The residue to know first at this site is a tyrosine on a helix of the target, an NAD-binding protein, of which the stretch below may be one domain. It is bordered by greasy side chains and, a little further out, by lysines and arginines, so a binder has to offer both oily surface and negative charge. The binder here was a small helical protein of 93 residues.

Target sequence: MVAAYADPVVTTGGRGSALRVKLLNNLLFAAIAQLTLGGVEAGKALGIEESTLLDALAVSSGGSTAGRYITARGGAQPFIATVTPYLRKDVEACGDVAAETGVDLSTLLTAARSGPIGLGRPSPSETELLHEDHH

Starting binder sequence: MTVEEAKEKIKERAEKLKNGEGKVSKSFLKKLKKFLEYLAEEEEDDFEIMMGLEIVEISEEKNVDKSLLADILFFILFNASDEEIEYLGELLQ

Modelled complex:
Amino acid sequence: MVAAYADPVVTTGGRGSALRVKLLNNLLFAAIAQLTLGGVEAGKALGIEESTLLDALAVSSGGSTAGRYITARGGAQPFIATVTPYLRKDVEACGDVAAETGVDLSTLLTAARSGPIGLGRPSPSETELLHEDHH
Amino acid sequence: MTVEEAKEKIKERAEKLKNGEGKVSKSFLKKLKKFLEYLAEEEEDDFEIMMGLEIVEISEEKNVDKSLLADILFFILFNASDEEIEYLGELLQ
Repeated sequence: MVAAYADPVVTTGGRGSALRVKLLNNLLFAAIAQLTLGGVEAGKALGIEESTLLDALAVSSGGSTAGRYITARGGAQPFIATVTPYLRKDVEACGDVAAETGVDLSTLLTAARSGPIGLGRPSPSETELLHEDHH
Repeated sequence: MTVEEAKEKIKERAEKLKNGEGKVSKSFLKKLKKFLEYLAEEEEDDFEIMMGLEIVEISEEKNVDKSLLADILFFILFNASDEEIEYLGELLQ
């Protein structure tokens, strides 16, 4: 038997901290999902069927909840259709947090916005920050 | 039951499911769905609650990796209030 977790129950430091943990978790989930789907496409190019790769990943160190959810949903396309509107809101919210606080989320946002899940647009607040007002 | 008893029962079930063990009955799925719908009324458009609801709905139709159901129970243990956890514990009796 393989030990599954160090400790599955974690207490955060109040409501504001719980919201920030939730946003970061969902940003990480989005980034991991994009990378997993990229792996599926690379696997197809290498002659590995989608379900074969996802099943192998589910029992391997490169596996994730995102990979298992893709399998449960029946593959990449139905998964993408289901998650896109929810993840788009959360990634936009994370972009707003970065713009408002100055916290550097650029690596995570780039990963979440790079892939077949249509999450690739900066938020309005983020766009205003990136394009300093020179007019 | 007490909140601590509810937490322990939920954790034990989650750990069994994580290991591919534990029973996934229609009654369990119905009760878990009812609880997630209750949370969804308070947290509109929450991704993790939506994902949990969808996994439960898929599980009603076909076998899924039990670790996904375990992950839902761990999400609840981490995020739900003591009152919400007590409610789930009562539902699952």

That tyrosine is Y86. In the starting model, the binder's F47, on its third helix, lay against the target's N26, F29, V83, Y86 and L87, while M50 touched T82 and Y86. Further along the same helix, E54 paired with the target's R73, and I58 covered A72 and R73. On the fourth helix, L68 and D71 faced the target's R68. No affinity was ever measured for these designs: the structures and the verdicts on binding were all computed, and whether any of them binds is unknown. Each mutant below was built on the best design so far and compared with it.

The first mutant combined two loop swaps, E to P at position 44 and A to Y at position 80. It scored above the starting design and became the best design so far. Neither original residue had a lasting contact with the target. Afterwards P44 made only slight contact with Y86, and Y80 made none that held. The clearest gain was elsewhere, where the binder's E48 formed a salt bridge with the target's K22. Those opposite charges may have helped, but the two swaps were never separated.

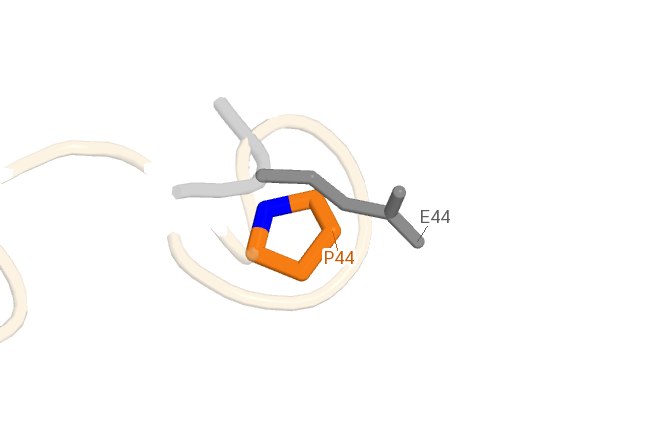
E to P at position 44, with the old side chain in gray and the new one in orange; no target residue, which would be blue, is close enough to be drawn. Only one of the repeated predictions is pictured each time, with dashes for its possible hydrogen bonds; the text counts only contacts that most of the models share.

Next came D to N at position 71, on the fourth helix. Predicted binding was unchanged, so the best design so far stayed in place. D71 had made a hydrogen bond to the target's T65, and N71 kept only a slight touch there. At K22, the binder's E43 replaced E48 as the salt-bridge partner. The bond to T65 seems to have been worth little, since losing it cost nothing visible.

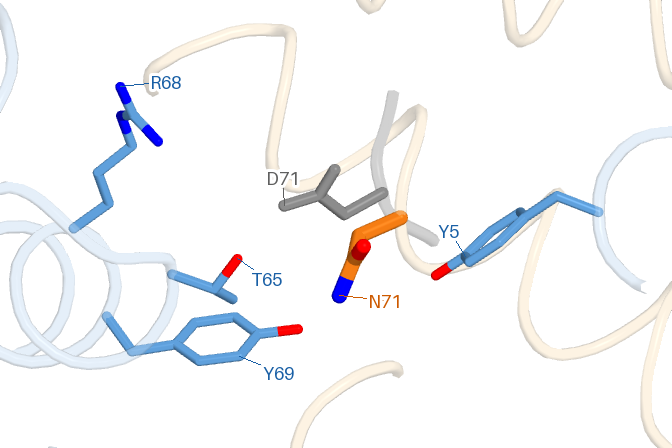
D to N at position 71, near the target's T65 and R68.

Another mutant paired F to V at position 47 with E to I at position 54, both on the third helix. It scored far below the best design so far and was dropped. V47 still touched V83, Y86 and L87 and picked up N26, but it lost F29. I54 kept T82 yet gave up Y69 and the salt bridge to R73. Valine is smaller than phenylalanine, and isoleucine has no charge to offer an arginine; either loss could have contributed, and this pair cannot say which mattered more.

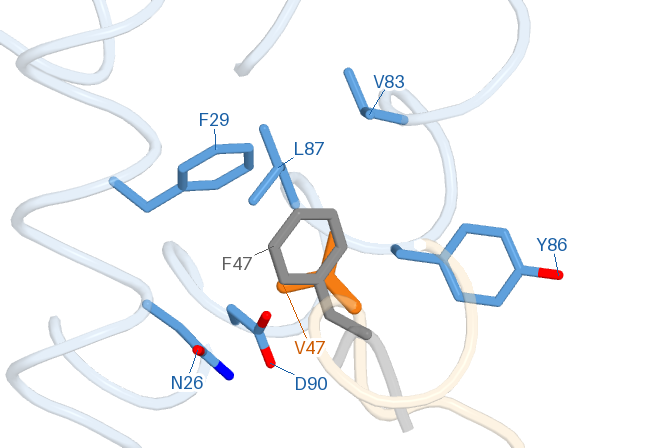
F to V at position 47, beside the target's F29, V83, Y86 and L87.

F to Y at position 47 was then tested alone. The result was a large predicted loss, and the swap was not kept. Y47 lay against the same four target residues as F47 had: F29, V83, Y86 and L87. Two salt bridges disappeared elsewhere, E48 to K22 and D65 to R68. The contacts at position 47 itself do not explain the drop; one possibility is that tyrosine's added hydroxyl, a polar group, was unwelcome against such a greasy surface.

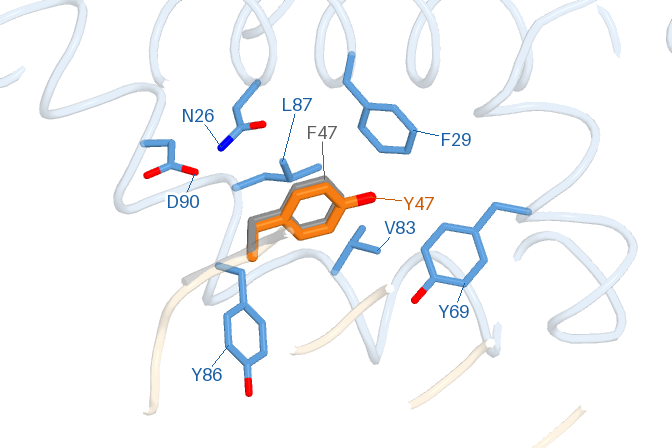
F to Y at position 47, among the target's F29, V83, Y86 and L87.

The following mutant carried F to D at position 47 and I to L at position 58. Predicted affinity decreased sharply, and neither swap went forward. D47 touched only Y86 and came close to the target's D90, which has the same negative charge. L58 held the contacts I58 had made with A72 and R73. A small charged side chain in place of a large oily one is the likelier source of the trouble, though leucine was not tried here by itself.

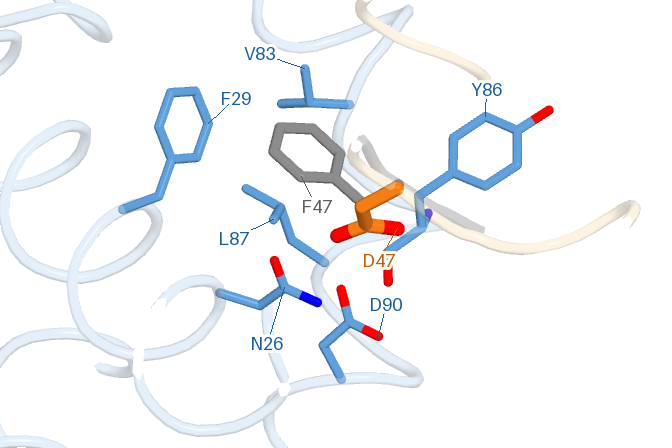
F to D at position 47, with the target's Y86 and D90 nearby.

F to Q at position 47 was a single swap. It scored far below the best design so far, which remained unchanged. Q47 reached N26 and L87 but lost F29, V83 and Y86, most of the greasy surface that F47 had covered. I58 also lost A72, and M50 lost T82. Glutamine is polar, which probably made it a poor substitute against this oily patch.

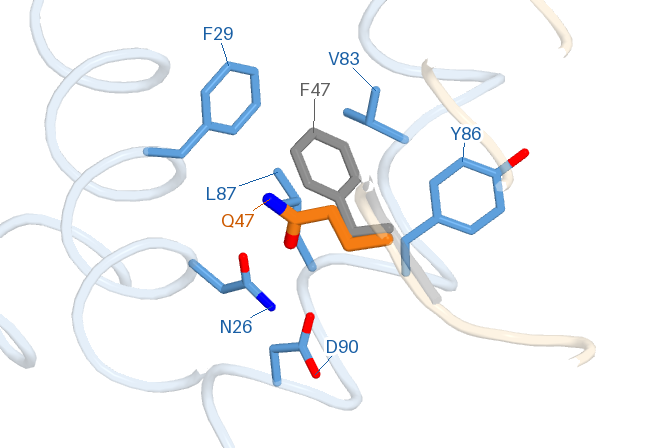
F to Q at position 47, near the target's N26, F29, Y86 and L87.

Two swaps came together in the next mutant, F to K at position 47 and E to Y at position 54. Predicted binding was much reduced, and the design was set aside. K47 lay against N26, F29 and Y86, without V83 or L87. Y54 touched R73 and T82 but no longer Y69, and the salt bridge to R73 was gone. A charged lysine on greasy surface and an uncharged tyrosine opposite an arginine both look unfavorable, and the data do not divide the blame.

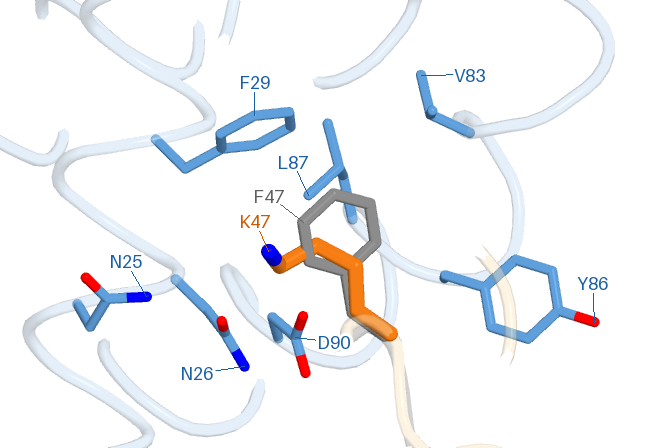
F to K at position 47, beside the target's N26, F29 and Y86.

M to F at position 50 and L to Q at position 68 were combined in another mutant. It scored far below the best design so far and was not adopted. F50 kept T82 and Y86 but lost V83, while Q68 still lay against R68, as L68 had. Nearby, E54 lost T82 and D65 no longer rested against R68. These changes look too small to account for so large a drop, and the two swaps were not tested apart.

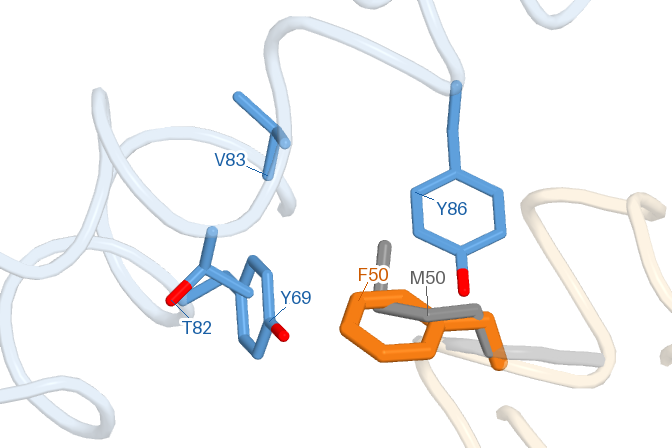
M to F at position 50, near the target's T82, V83 and Y86.

The next pair was E to V at position 48 and L to A at position 68. It brought a large predicted loss, and the earlier design was retained. Before the swaps, E48 held a salt bridge with K22 and L68 lay against R68. The model of this mutant was too uncertain for its contacts to be read. Both new side chains are smaller, and valine has no charge for K22, but the cause cannot be settled from this result.

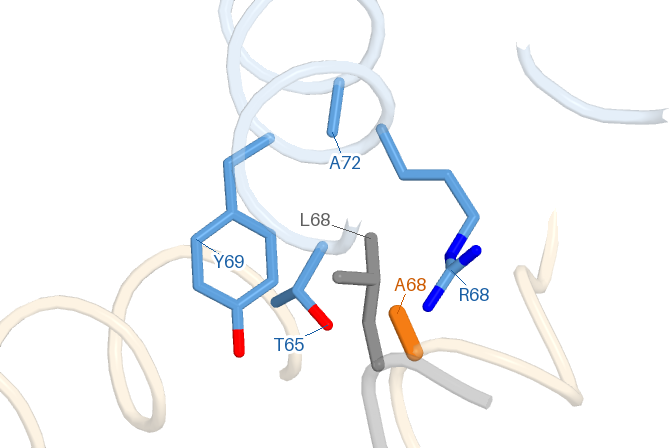
L to A at position 68, near the target's R68 and Y69.

E to Q at position 48 was tried on its own. Predicted binding was unchanged, so the best design so far stayed as it was. Q48 gave up the salt bridge with K22 and made a hydrogen bond to the target's N26. Meanwhile the binder's E43 paired with K22. That may be why the loss of charge at position 48 went unpunished: the lysine still had an acidic partner.

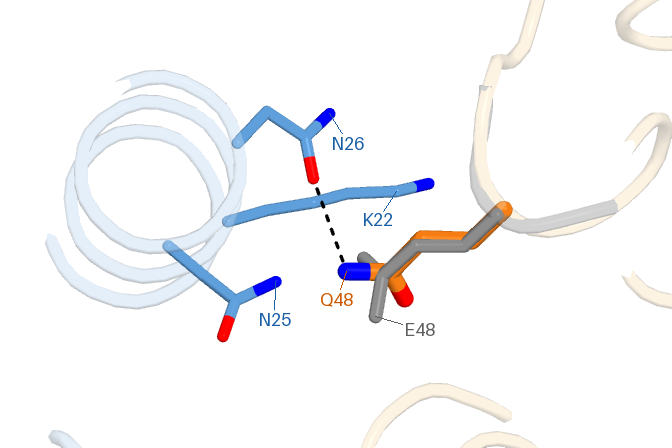
E to Q at position 48, near the target's K22 and N26.

A loop mutant followed, with V to L at position 64 and D to E at position 65. It scored far below the best design so far, and both swaps were left behind. L64 lay more firmly against A72 than V64 had, and E65 kept both the contact and the salt bridge with R68. Elsewhere, E54 lost T82 and I58 lost R73. The contacts at the swapped positions do not explain the result, which counts only against the pair.

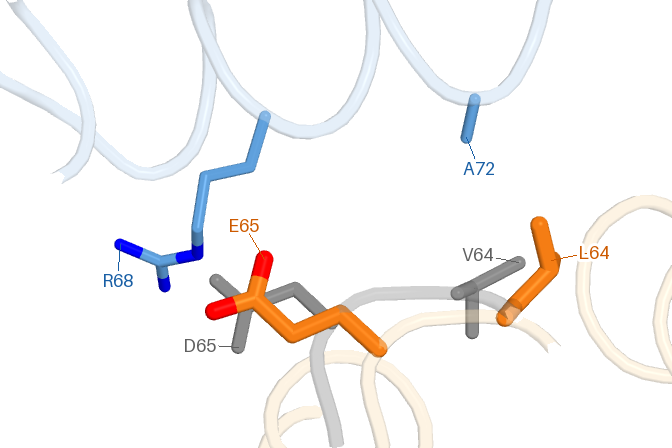
V to L at position 64 and D to E at position 65, near the target's A72 and R68.

M to L at position 51 came together with D to E at position 65. Predicted affinity decreased, plainly but less drastically, and the mutant was not carried forward. L51 kept Y69 but lost F29, both of which M51 had touched. E65 still rested against R68 without its salt bridge. Leucine is shorter than methionine, which may explain the lost reach to F29, but either swap could have lowered the score.

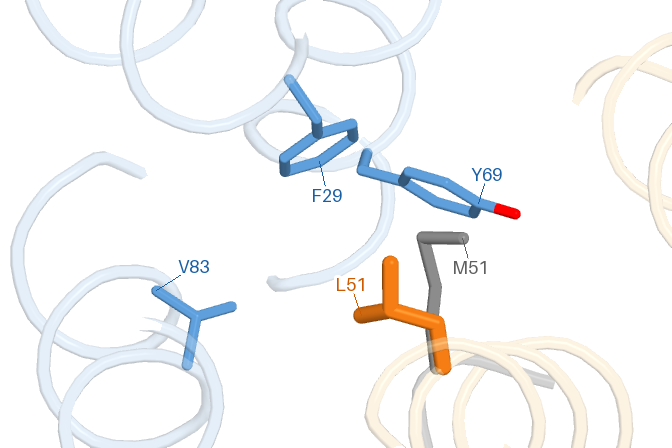
M to L at position 51, beside the target's F29 and Y69.

I to V at position 58 was a small change made alone. Predicted binding was reduced, and isoleucine stayed. I58 had covered A72 and R73; V58 made only slight contact with A72 and none with R73. Valine is one carbon smaller, and that lost surface is a plausible reason. E43 again replaced E48 at K22, but the same exchange had accompanied unchanged scores, so it probably was not the cause.

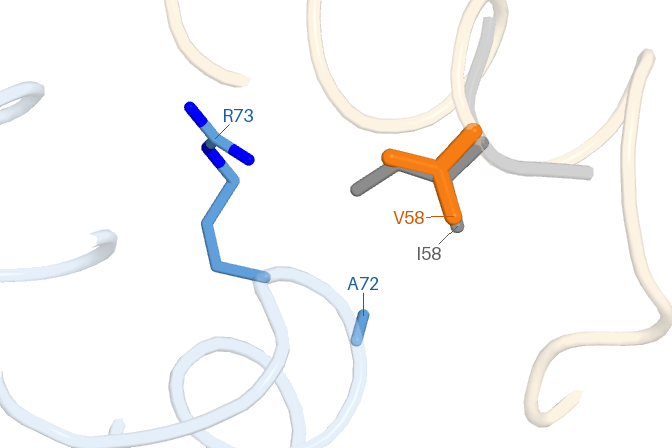
I to V at position 58, near the target's A72 and R73.

E to D at position 54 was also a single swap. It gave a predicted gain and became the best design so far. D54 kept the salt bridge with R73 and the contact with Y69, added a hydrogen bond to Y69, and lay against R73 as well, while T82 was lost. Away from the swap, the backbone of the binder's D45 formed a hydrogen bond to K89. Aspartate has the same charge as glutamate on a shorter side chain, which may have suited this spot better.

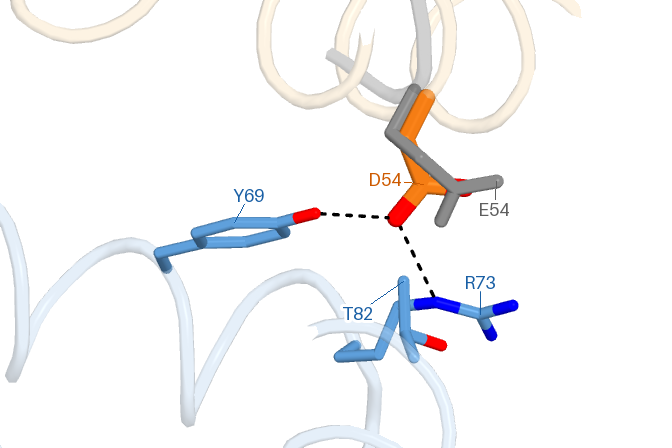
E to D at position 54, beside the target's Y69 and R73.

With D54 in place, the next mutant combined M to W at position 50 and K to T at position 62. It scored below the best design so far and was not kept. W50 held on to T82, V83 and Y86 and added a hydrogen bond to Y86. K62, whose side chain had bonded to the backbone of A72, became a threonine with no lasting contact. D45 also lost its contacts with K89. Threonine is much shorter than lysine, which may account for the lost bond, but the tryptophan was not cleared of blame.

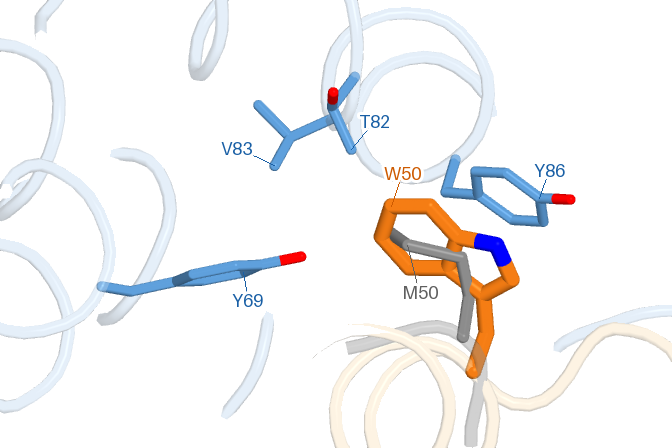
M to W at position 50, near the target's T82, V83 and Y86.

N to F at position 79, on the fourth helix, was tested singly. Predicted binding was unchanged, and the best design so far remained in place. N79 had made no lasting contact, whereas F79 lay against V21 and K22. F75 also reached K22, while L68 lost Y69. More greasy contact at this edge of the site evidently did not translate into a better prediction.

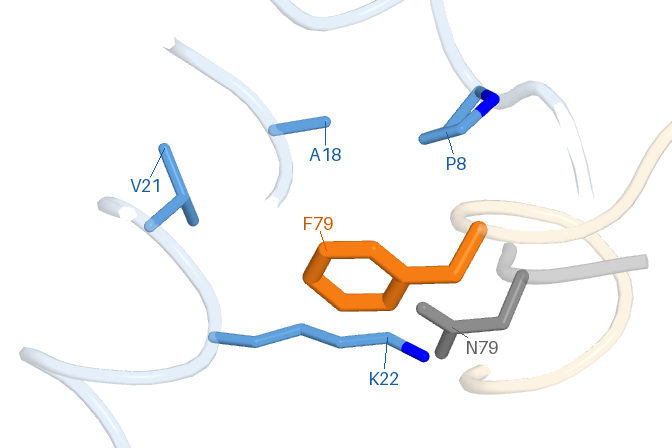
N to F at position 79, beside the target's V21 and K22.

Another double mutant joined E to R at position 48 and D to P at position 54. It scored far below the best design so far and was discarded. Neither new residue made a lasting contact, so the salt bridges to K22 and R73 both vanished, and the binder shifted on the target. M50 lost T82, and M51 lost F29. Proline fits poorly inside a helix and cannot pair with an arginine, which may be part of the reason, but the arginine swap was never judged alone.

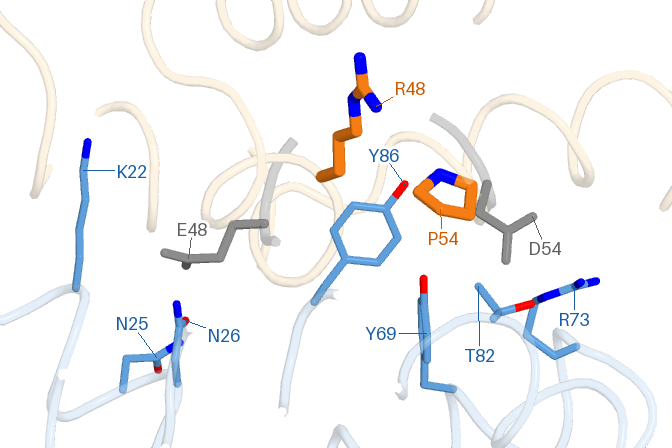
E to R at position 48 and D to P at position 54, near the target's K22, Y69 and R73.

S to A at position 59 was a single swap on the third helix. Predicted binding was unchanged, so the best design so far held its place. Neither S59 nor A59 had a lasting contact with the target. The only shift was at D45, which traded its backbone hydrogen bond to K89 for a salt bridge with the same lysine. With no role at the interface, position 59 probably had little to lose.

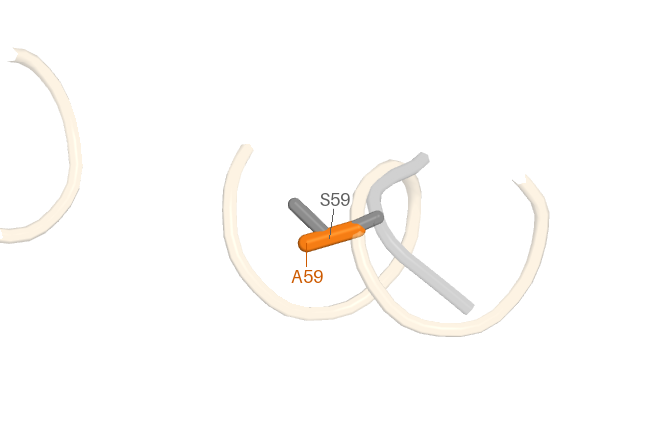
S to A at position 59, where no target residue is close enough to be drawn.

I to N at position 58 was then tested alone. It scored below the best design so far, and isoleucine was retained. N58 lost both A72 and R73 and found no lasting contact in their place. D45 also let go of K89, while S67 came to rest against R68. Asparagine is polar and smaller than isoleucine, so it was probably a poor match for the surface that I58 had covered.

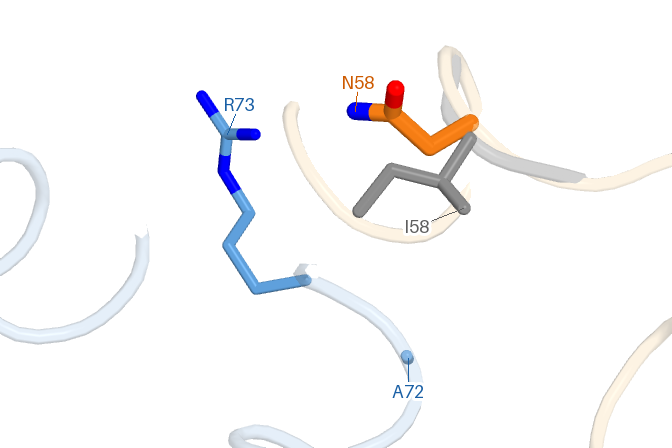
I to N at position 58, near the target's A72 and R73.

The overall best was therefore the mutant with D at position 54, built on the earlier pair P44 and Y80. It scored above the starting design, and its interface was modelled with confidence.

Final binder sequence: MTVEEAKEKIKERAEKLKNGEGKVSKSFLKKLKKFLEYLAEEEPDDFEIMMGLDIVEISEEKNVDKSLLADILFFILFNYSDEEIEYLGELLQ

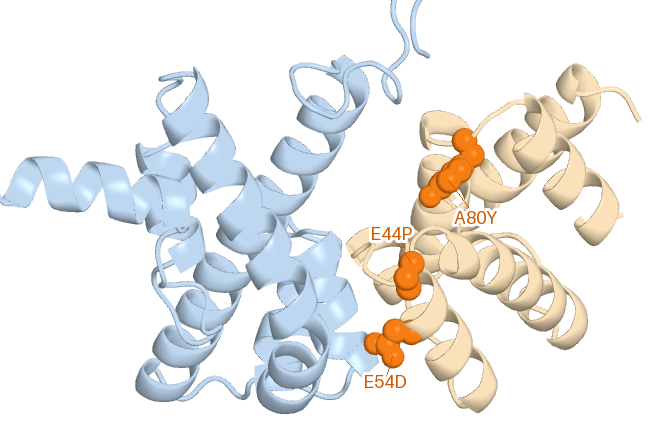
The whole final complex, with the target in pale blue, the binder in pale orange, and the side chains that differ from the start shown as orange spheres.

The predictions favored, above all, a phenylalanine at position 47, against the target's F29, V83, Y86 and L87. Tyrosine and glutamine each failed badly alone, and valine, aspartate and lysine failed in pairs. What this patch seemed to want was a side chain that was large, aromatic and free of polar groups.

Position 54 favored a negative charge for R73, with aspartate ahead of glutamate. Isoleucine, tyrosine and proline all appeared in poor designs, though never alone. Position 58 favored isoleucine over A72 and R73: valine and asparagine were each worse, while leucine was seen only beside a damaging swap at position 47.

Other positions call for more caution. M50, M51, K62, V64, D65 and L68 were altered only in pairs that scored lower, so keeping them is the safer choice, not a proven need. K22 is best given an acidic partner, but E43 or E48 could fill that role, and glutamine was tolerated at position 48. Asparagine at 71, alanine at 59 and phenylalanine at 79 made no difference, so those positions offer some freedom. P44 and Y80 helped as a pair, for reasons the contacts leave open.

The things to avoid, on these predictions, are polar or charged groups at position 47, loss of the acid at 54, and trimming at 58. Added contact was no guarantee of improvement either: F79 gained some without a better score.